# Fitting a nanobody to an ATP-cone domain

A tryptophan sits on the helical surface of an ATP-cone domain-containing protein from Candidatus Woesebacteria, among leucines, valines and charged side chains. That surface was the target for a nanobody, mutated step by step. Nobody measured binding here: every structure and outcome was computed by a structure prediction model.

The target: MTLAVLKRDGTTEDWDSEKVRRSIVSSGGTTEEGESITKLIEVWAHRFAENDVVKSVDVKAKVIELMKAVNSAFTTAYEEYQKVR

The starting nanobody: QVQLVESGGGLVQTGGSLRLSCAASGRTADIQIMGWFRQAPGKEREFVSSIIWSTGSPFYANSVKGRFTISRDNAKNTVYLQMNSLKAEDTAVYYCAAYDLLSRRSSPGEAYDYWGQGTQVTVSS

Folding the sequences together gives this model.
């Protein structure tokens, strides 16, 4: 797996699906929301990577979109969590 | 593109049951989530339930948990909403919706891409 995440400061890090899952659960999301959304985000990231890179801002936006699609009670908390990170 | 057609609505007494169906046609291989929404007169459309197509993982609004069950039939490209213990508050037009995760990189605004025309559910005393 060569997928990387381009952060806003211009640095990159390796893709880590567990990081996505933890951020959802740390915001209060349920275990099922964390697991389900992470599986979909991984599929999305591989499809939309450009030269094996996805932008972190796009990943965060897509997680929010998916949380809304399942009507997560923690969508607002996740949005606020991402603003301080 | 995807077309969604709801059926199964009708008039039922409080405590009764109905089963809604939503048949999807077109480029259905691109659909990852299907959901049910409802809208009562004068109110905003609200989430009822959704199901992740590949895994069958369901999600429910708190107001319907324990009473409604969402399910799927992959062979028919159809999602179902079994509605039990119906209340007057459940009276609404029920809309099927479908989410295409891969249609574009992001989707600001409304997440669900495709919507049916709706089916009326009326719960009377």
């Amino acid at each position: 797996m060569t997928l990387a995440v381009l952060k806003r400061d211009g640095t990159t890090e390796d893709w880590d699906s567990e990081k996505v899952r933890r951020s959802i659960v740390s915001s209060g999301g349920t275990t099922e929301e964390g697991e389900s959304i992470t599986k979909l985000i991984e599929v999305w990231a591989h499809r939309f990577a450009e030269n094996d890179v996805v932008k972190s801002v796009d990943v965060k936006a897509k997680v929010i979109e998916l949380m809304k699609a399942v009507n997560s009670a923690f969508t607002t908390a996740y949005e606020e969590y991402q603003k301080v990170r | 593109q995807v077309q969604l057609v709801e059926s199964g609505g009708g008039l039922v007494q409080t405590g009764g049951s109905l089963r809604l169906s939503c048949a999807a046609s077109g480029r259905t291989a691109d659909i990852q989530i299907m959901g049910w929404f409802r809208q009562a007169p004068g109110k905003e459309r609200e989430f009822v339930s959704s199901i992740i197509w590949s895994t069958g993982s369901p999600f429910y609004a708190n107001s319907v948990k324990g009473r409604f069950t969402i399910s799927r039939d992959n062979a028919k490209n159809t999602v179902y909403l079994q509605m039990n213990s119906l209340k007057a508050e459940d009276t609404a037009v029920y809309y099927c919706a479908a989410y295409d995760l891969l249609s574009r990189r992001s989707s600001p605004g409304e997440a669900y891409d495709y919507w049916g025309q709706g089916t009326q559910v009326t719960v009377s005393s």

Numbering runs sequentially along each chain, without an antibody scheme. Mutated residues are always the nanobody's, and the residues they touch are the target's. Each design was built on the running best, initially the starting nanobody, and compared with it.

## Aspartate in place of Ser50, valine in place of Phe59

In CDR2, Ser50 grazed the target's Ala69 and Val70, while Phe59 lay against Glu32, Glu33 and Val70. Predicted binding was sharply reduced, and no reliable pose emerged. A charge beside nonpolar residues or the loss of a broad ring could be responsible.

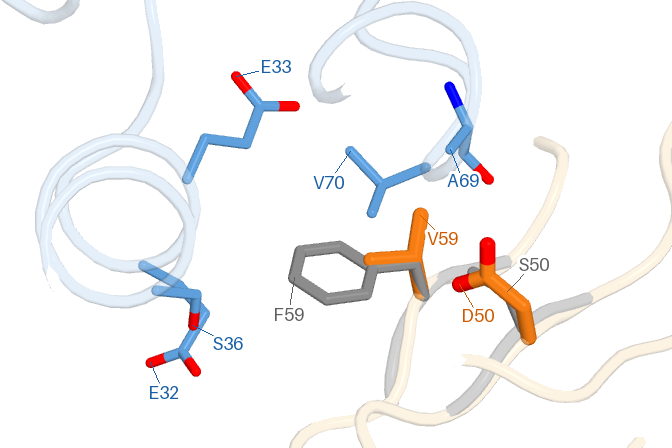
Valine in place of Phe59 and aspartate in place of Ser50, overlaid on the earlier pose near Glu32, Glu33 and Val70, with old side chains gray, new ones orange and target residues blue. Only one of the repeated predictions is pictured each time, with dashes for its possible hydrogen bonds; the text follows the consensus of the predictions, so the two can differ.

## Arginine in place of Tyr99 and Tyr112, phenylalanine in place of Leu101, histidine in place of Arg104

In CDR3, Tyr99 hydrogen-bonded to Glu65 and touched Leu66, and Leu101 nestled against Leu40, Trp44 and Leu66. Arg104 brushed Trp44, Phe48 and Lys62, while Tyr112 rested on Ala69 and bonded to its backbone. The predicted effect was strongly negative. The model could not place the nanobody convincingly, perhaps because so much packing changed at once.

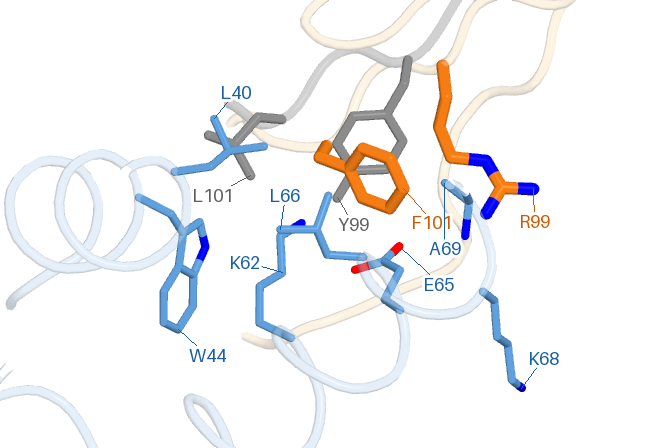
Phenylalanine in place of Leu101 and arginine in place of Tyr99, near Trp44, Glu65 and Leu66.

## Glutamine in place of Ser50, arginine in place of Ser57

Ser50 skimmed Ala69 and Val70, and Ser57 hydrogen-bonded to the target's Glu32. Predicted affinity fell steeply. Arg57 made a salt bridge with Glu32, but Gln50 added nothing, and contacts with Val70, Val43 and Trp44 disappeared elsewhere. The longer side chains may have shifted the nanobody.

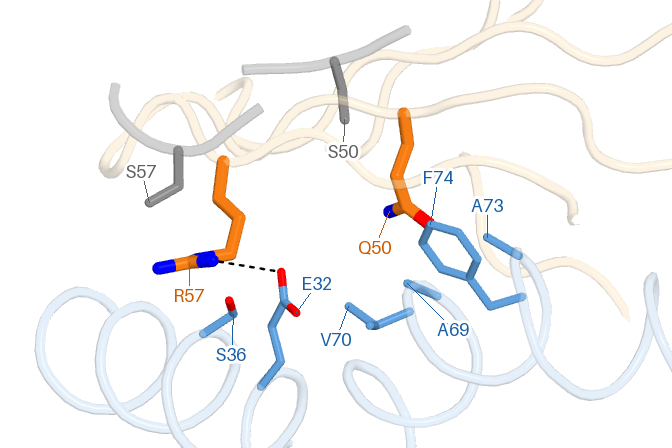
Arginine in place of Ser57 and glutamine in place of Ser50, near Glu32, Ala69 and Val70.

## Glutamate in place of Ser50, valine in place of Leu102

Ser50 lay near Ala69 and Val70, and Leu102 leaned on the target's Val43 and Arg47. The modelled interaction got much weaker, with no dependable pose. An acid may again have suited position 50 poorly, or valine may have been too short.

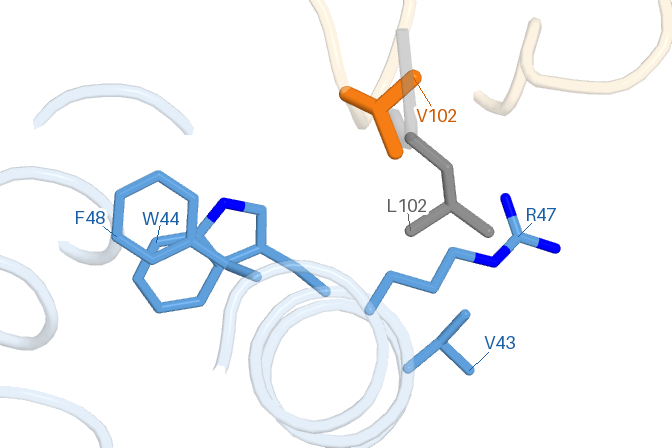
Valine in place of Leu102, near Val43, Trp44 and Arg47.

## Histidine in place of Tyr99, proline in place of Ala111

Tyr99 contacted Glu65 and Leu66, whereas Ala111 hardly reached Glu65 and Ala69. Predicted binding was essentially unchanged. His99 hydrogen-bonded to Lys62 and Glu65, and Pro111 settled against Glu65, Lys68 and Ala69. Lost contacts with the target's Glu32 and Leu40 may have offset the gains, and neither mutation was kept.

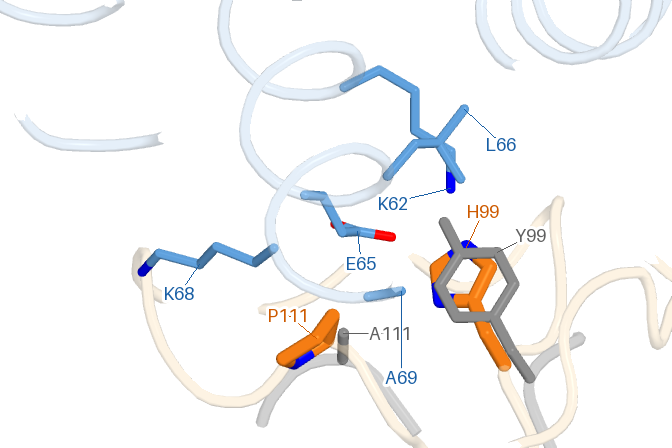
Histidine in place of Tyr99 and proline in place of Ala111, near Lys62, Glu65 and Ala69.

## Histidine in place of Ser50, valine in place of Leu102, asparagine in place of Arg104, phenylalanine in place of Tyr112

Ser50 and Arg104 made only glancing contacts, Leu102 met Val43 and Arg47, and Tyr112 bonded to Ala69's backbone. Predicted affinity dropped a long way. His50 gained a bond to that backbone, but Phe112, lacking a hydroxyl, lost its own. Val102 scarcely reached Arg47 and Asn104 touched nothing steadily, so the losses probably outweighed the gain.

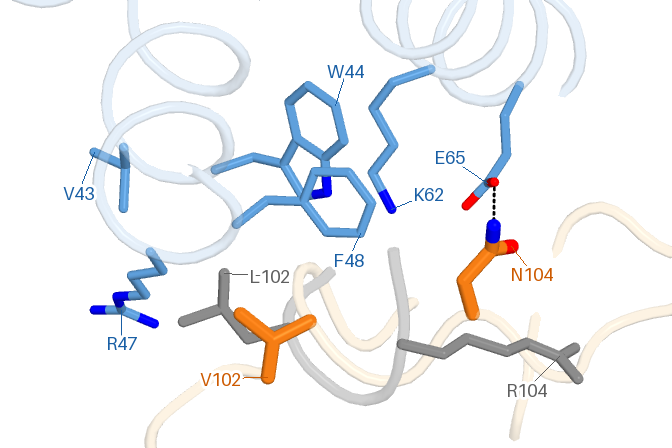
Valine in place of Leu102 and asparagine in place of Arg104, near Val43, Trp44 and Arg47.

## Phenylalanine in place of Leu102, methionine in place of Arg105

Leu102 touched Val43 and Arg47. Arg105 packed and hydrogen-bonded with Trp44 and Phe48, and formed a salt bridge with the target's Glu50. The predicted effect was positive, making this the running best.

Phe102 lay against Trp44 and Arg47, while Met105 only brushed Glu65. The nanobody's Asp30 gained a salt bridge with Arg47. An aromatic ring plausibly suits the flat faces of tryptophan and arginine, though the two mutations were not separated.

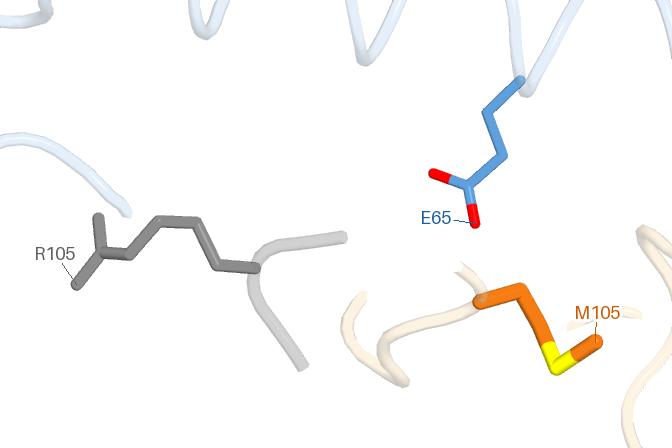
Methionine in place of Arg105 near Glu65, with the old nanobody overlaid on the new pose.

## Aspartate in place of Ser50 and Gly109, histidine in place of Tyr99 and Ala111

Ser50 skirted Ala69 and Val70, and Gly109 skirted Lys68. Tyr99 now engaged Lys62, Glu65 and Leu66, and Ala111 sat against Lys68 and Ala69. The modelled interaction weakened greatly. Neither aspartate found a partner, His99 kept only Glu65, and His111 kept only Lys68. Histidine at 99 had been tolerated earlier, so suspicion falls more on the other mutations.

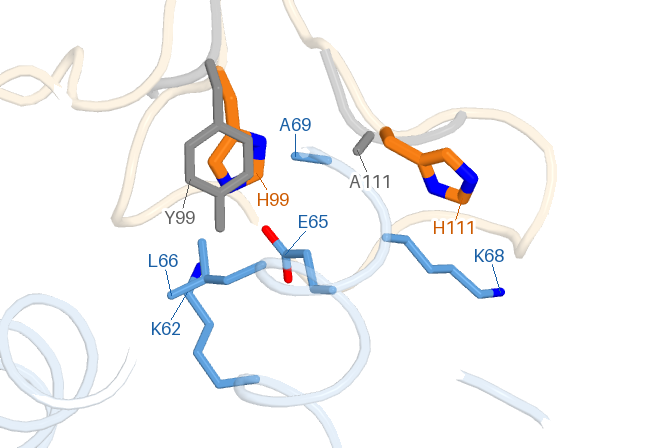
Histidine in place of both Tyr99 and Ala111, near Glu65, Leu66 and Lys68.

## Threonine in place of Ser103, glycine in place of Tyr112

Ser103 lightly touched Lys62 and Glu65, while Tyr112 covered Ala69 and bonded to its backbone. Predicted binding was heavily reduced. Neither new residue held a contact, and the neighbouring Ala111 also left Ala69. Removing tyrosine's ring and hydroxyl seems the likelier cause.

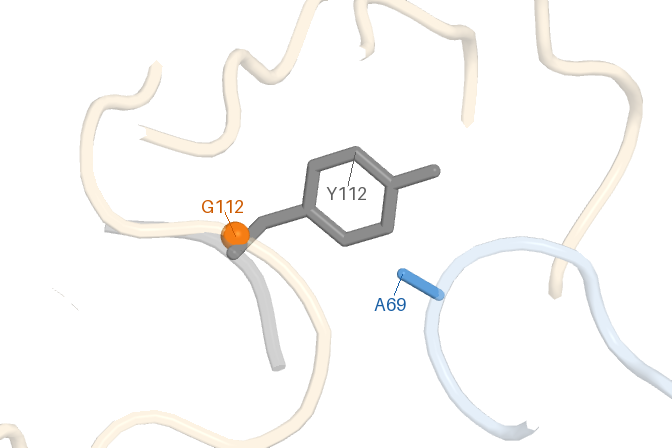
Glycine in place of Tyr112, near Ala69.

## Valine in place of Ile52, aspartate in place of Thr55, leucine in place of Tyr99, proline in place of Ala111

Ile52 rested on Ser36 and Leu40, and Thr55 just reached Lys39. Tyr99 met Lys62, Glu65 and Leu66, while Ala111 met Lys68 and Ala69. Predicted affinity rose, and all four mutations entered the running best.

Asp55 formed a salt bridge with Lys39 and a hydrogen bond with Ser36. Val52 retained Leu40, Leu99 retained Leu66, and Pro111 spanned Glu65, Lys68 and Ala69. The nanobody's Ser50 also bonded to Ala69's backbone. Charge pairing and snugger packing may both have helped.

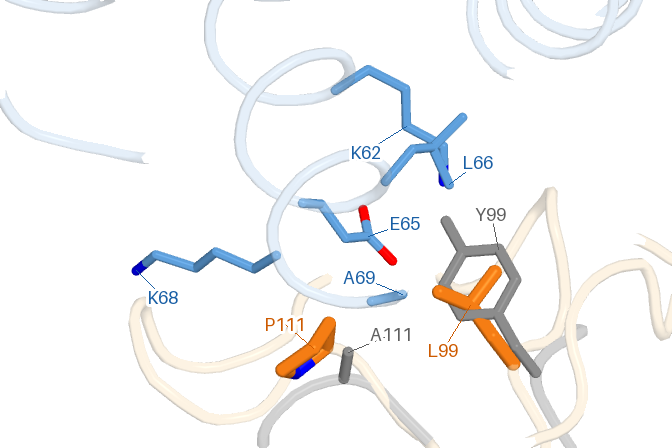
Leucine in place of Tyr99 and proline in place of Ala111, near Glu65, Leu66 and Ala69.

## Alanine in place of Ser57, glycine in place of Pro58

Ser57 now hydrogen-bonded to Ser36, and Pro58 had no lasting contact. The predicted effect was neutral, so the running best stood. Ala57 lost the bond and Gly58 stayed clear of the target, while the nanobody's Phe59 picked up Ser36. That bond appears dispensable.

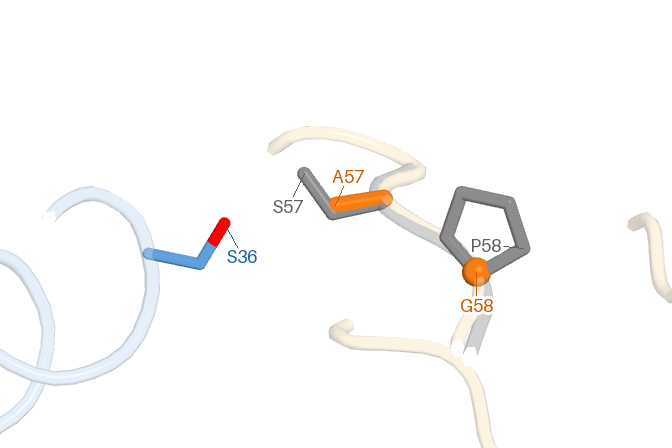
Alanine in place of Ser57 and glycine in place of Pro58, near Ser36.

## Serine in place of Asp55, tyrosine in place of Leu99, leucine in place of Phe102, glycine in place of Pro108

Asp55 held Ser36 and Lys39, Leu99 touched Leu66, and Phe102 touched Trp44 and Arg47. Pro108 made a backbone hydrogen bond with Lys68. The modelled interaction got weaker. Tyr99 regained its bonds to Lys62 and Glu65, and Leu102 kept both partners, but Ser55 and Gly108 lost their polar links. Those links may have mattered more.

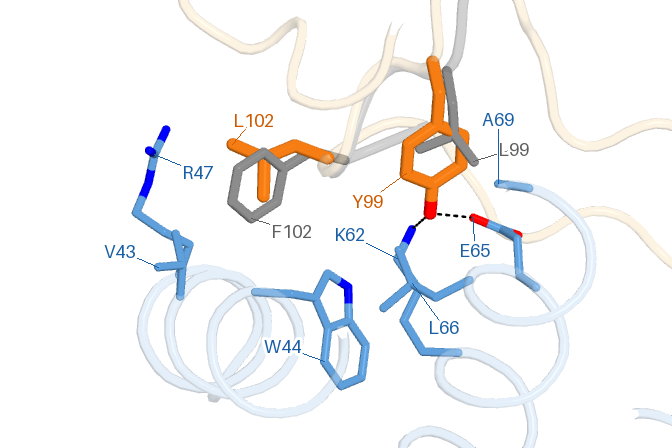
Tyrosine in place of Leu99 and leucine in place of Phe102, near Trp44, Arg47, Glu65 and Leu66.

## Proline in place of Arg104 and Ser106

Arg104 had no stable partner by now, and Ser106 merely grazed Glu65. Predicted affinity stayed about level, and the prolines were not kept. Neither engaged the target, suggesting that this stretch of CDR3 contributed little directly.

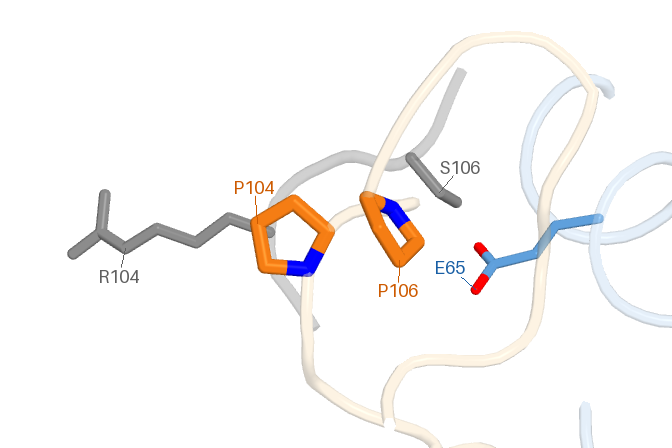
Proline in place of both Ser106 and Arg104, with the target's Glu65.

## Alanine in place of Asp55, methionine in place of Leu99, lysine in place of Ser103, proline in place of Ser106

Asp55 bonded to Ser36 and Lys39, Leu99 met Leu66, and both serines lay loosely near Glu65. The predicted effect was negative. Met99 retained Leu66, and Pro106 now packed widely, including against Trp44 and Phe48, but Ala55 and Lys103 held nothing. Losing the Lys39 salt bridge is again a plausible cause.

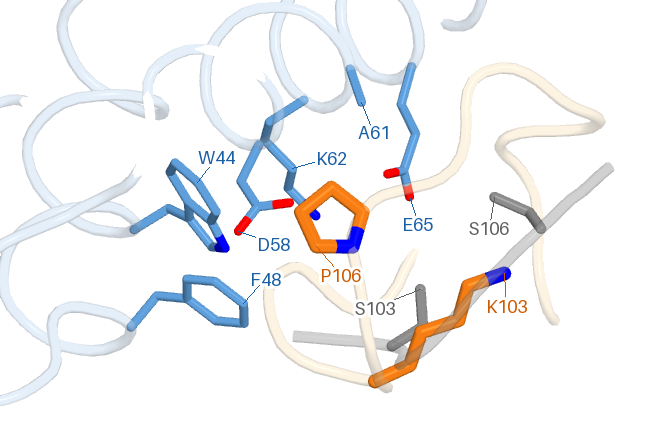
Proline in place of Ser106 and lysine in place of Ser103 near Trp44, Phe48 and Lys62, with the old nanobody overlaid on the new pose.

## Serine in place of Asp55, asparagine in place of Ser57, aspartate in place of Pro111, phenylalanine in place of Tyr112

Asp55 paired with Lys39 and, like Ser57, bonded to Ser36. Pro111 spanned Glu65, Lys68 and Ala69, and Tyr112 bonded to Ala69's backbone. Predicted binding was greatly reduced. Asn57 preserved its bond, but the salt bridge vanished, Asp111 lost contact, and Phe112 kept only its packing. CDR2 and CDR3 had probably both loosened their hold.

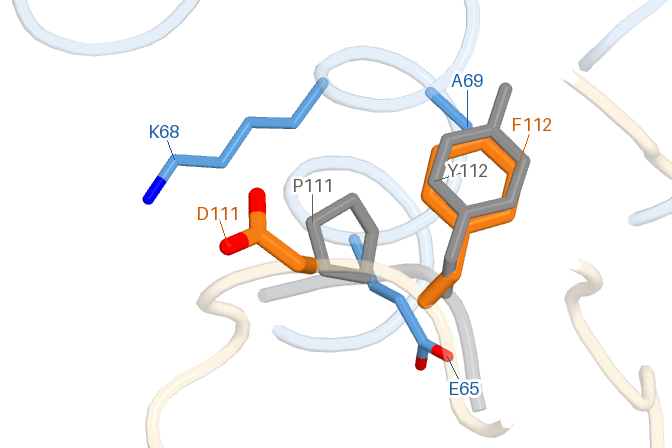
Aspartate in place of Pro111 and phenylalanine in place of Tyr112, near Glu65, Lys68 and Ala69.

## Alanine in place of Gln32, proline in place of Arg104

In CDR1, Gln32 leaned on Leu40, while Arg104 had no steady contact. The modelled interaction held about even, leaving the running best in place. Ala32 still reached Leu40 and Pro104 remained unengaged, so glutamine's amide seems unnecessary.

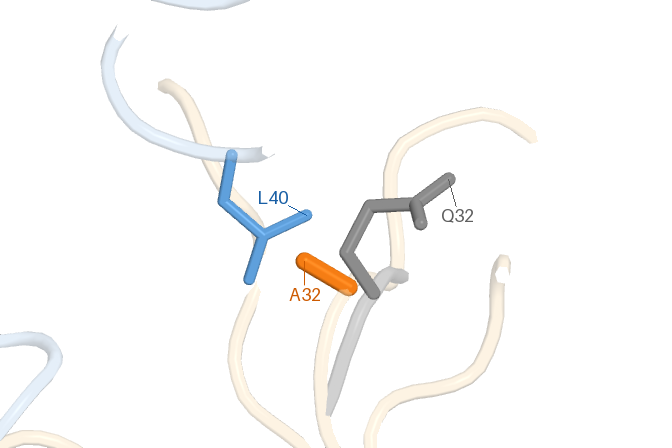
Alanine in place of Gln32, beside Leu40.

## Alanine in place of Gln32 and Ser103

Gln32 touched Leu40, and Ser103 brushed Lys62 and Glu65. Predicted binding was roughly unchanged, and neither mutation was kept. Ala32 again met Leu40, while Ala103 lost contacts that were apparently too light to matter.

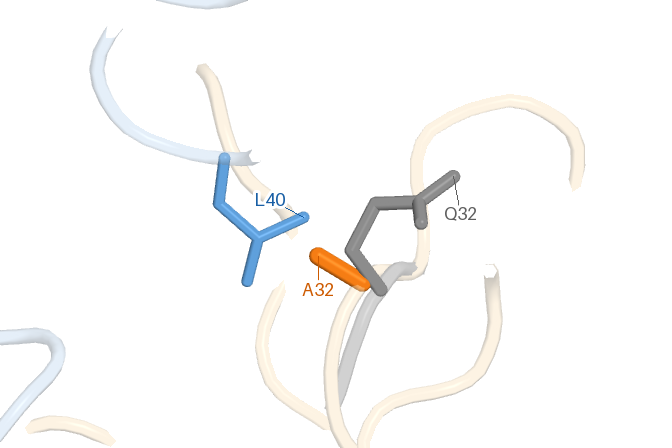
Alanine in place of Gln32, with the target's Leu40.

## What the target wants

The overall best carried Val52, Asp55, Leu99, Phe102, Met105 and Pro111. Its interface was modelled with confidence, and its predicted binding was far better than the starting nanobody's.

Its sequence: QVQLVESGGGLVQTGGSLRLSCAASGRTADIQIMGWFRQAPGKEREFVSSIVWSDGSPFYANSVKGRFTISRDNAKNTVYLQMNSLKAEDTAVYYCAALDLFSRMSSPGEPYDYWGQGTQVTVSS

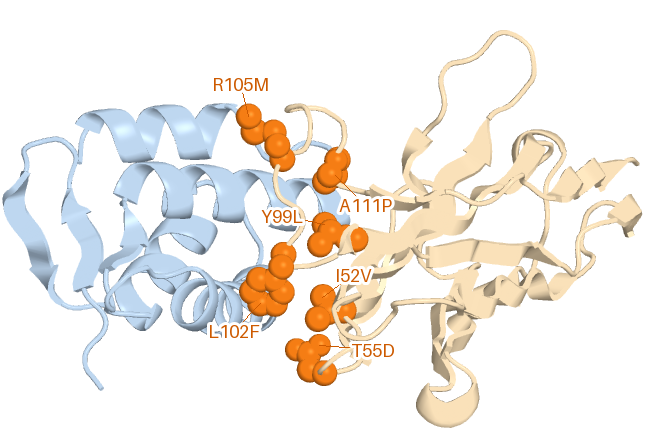
The final complex, with the target pale blue, the nanobody pale orange and the changed side chains as orange spheres.

The predictions favor a nonpolar centre. The nanobody's Ile33 and Val52 covered the target's Leu40, Leu99 and Leu101 covered Leu66, and Phe47 and Phe59 covered Val70. Phe102 offered a ring to Trp44 and Arg47, and Pro111 fitted against Ala69.

Around that centre, they favor acids at nanobody positions 30 and 55, facing Arg47 and Lys39. They also favor a small serine at 50 and a tyrosine at 112, both bonding to Ala69's backbone. Nanobody positions 32, 58, 103, 104 and 106 looked tolerant, and 57 accepted alanine.

The predictions argue against larger or acidic residues at 50 and against giving up Asp55 or Tyr112. Every design that did so had weaker predicted binding, although each carried other mutations too.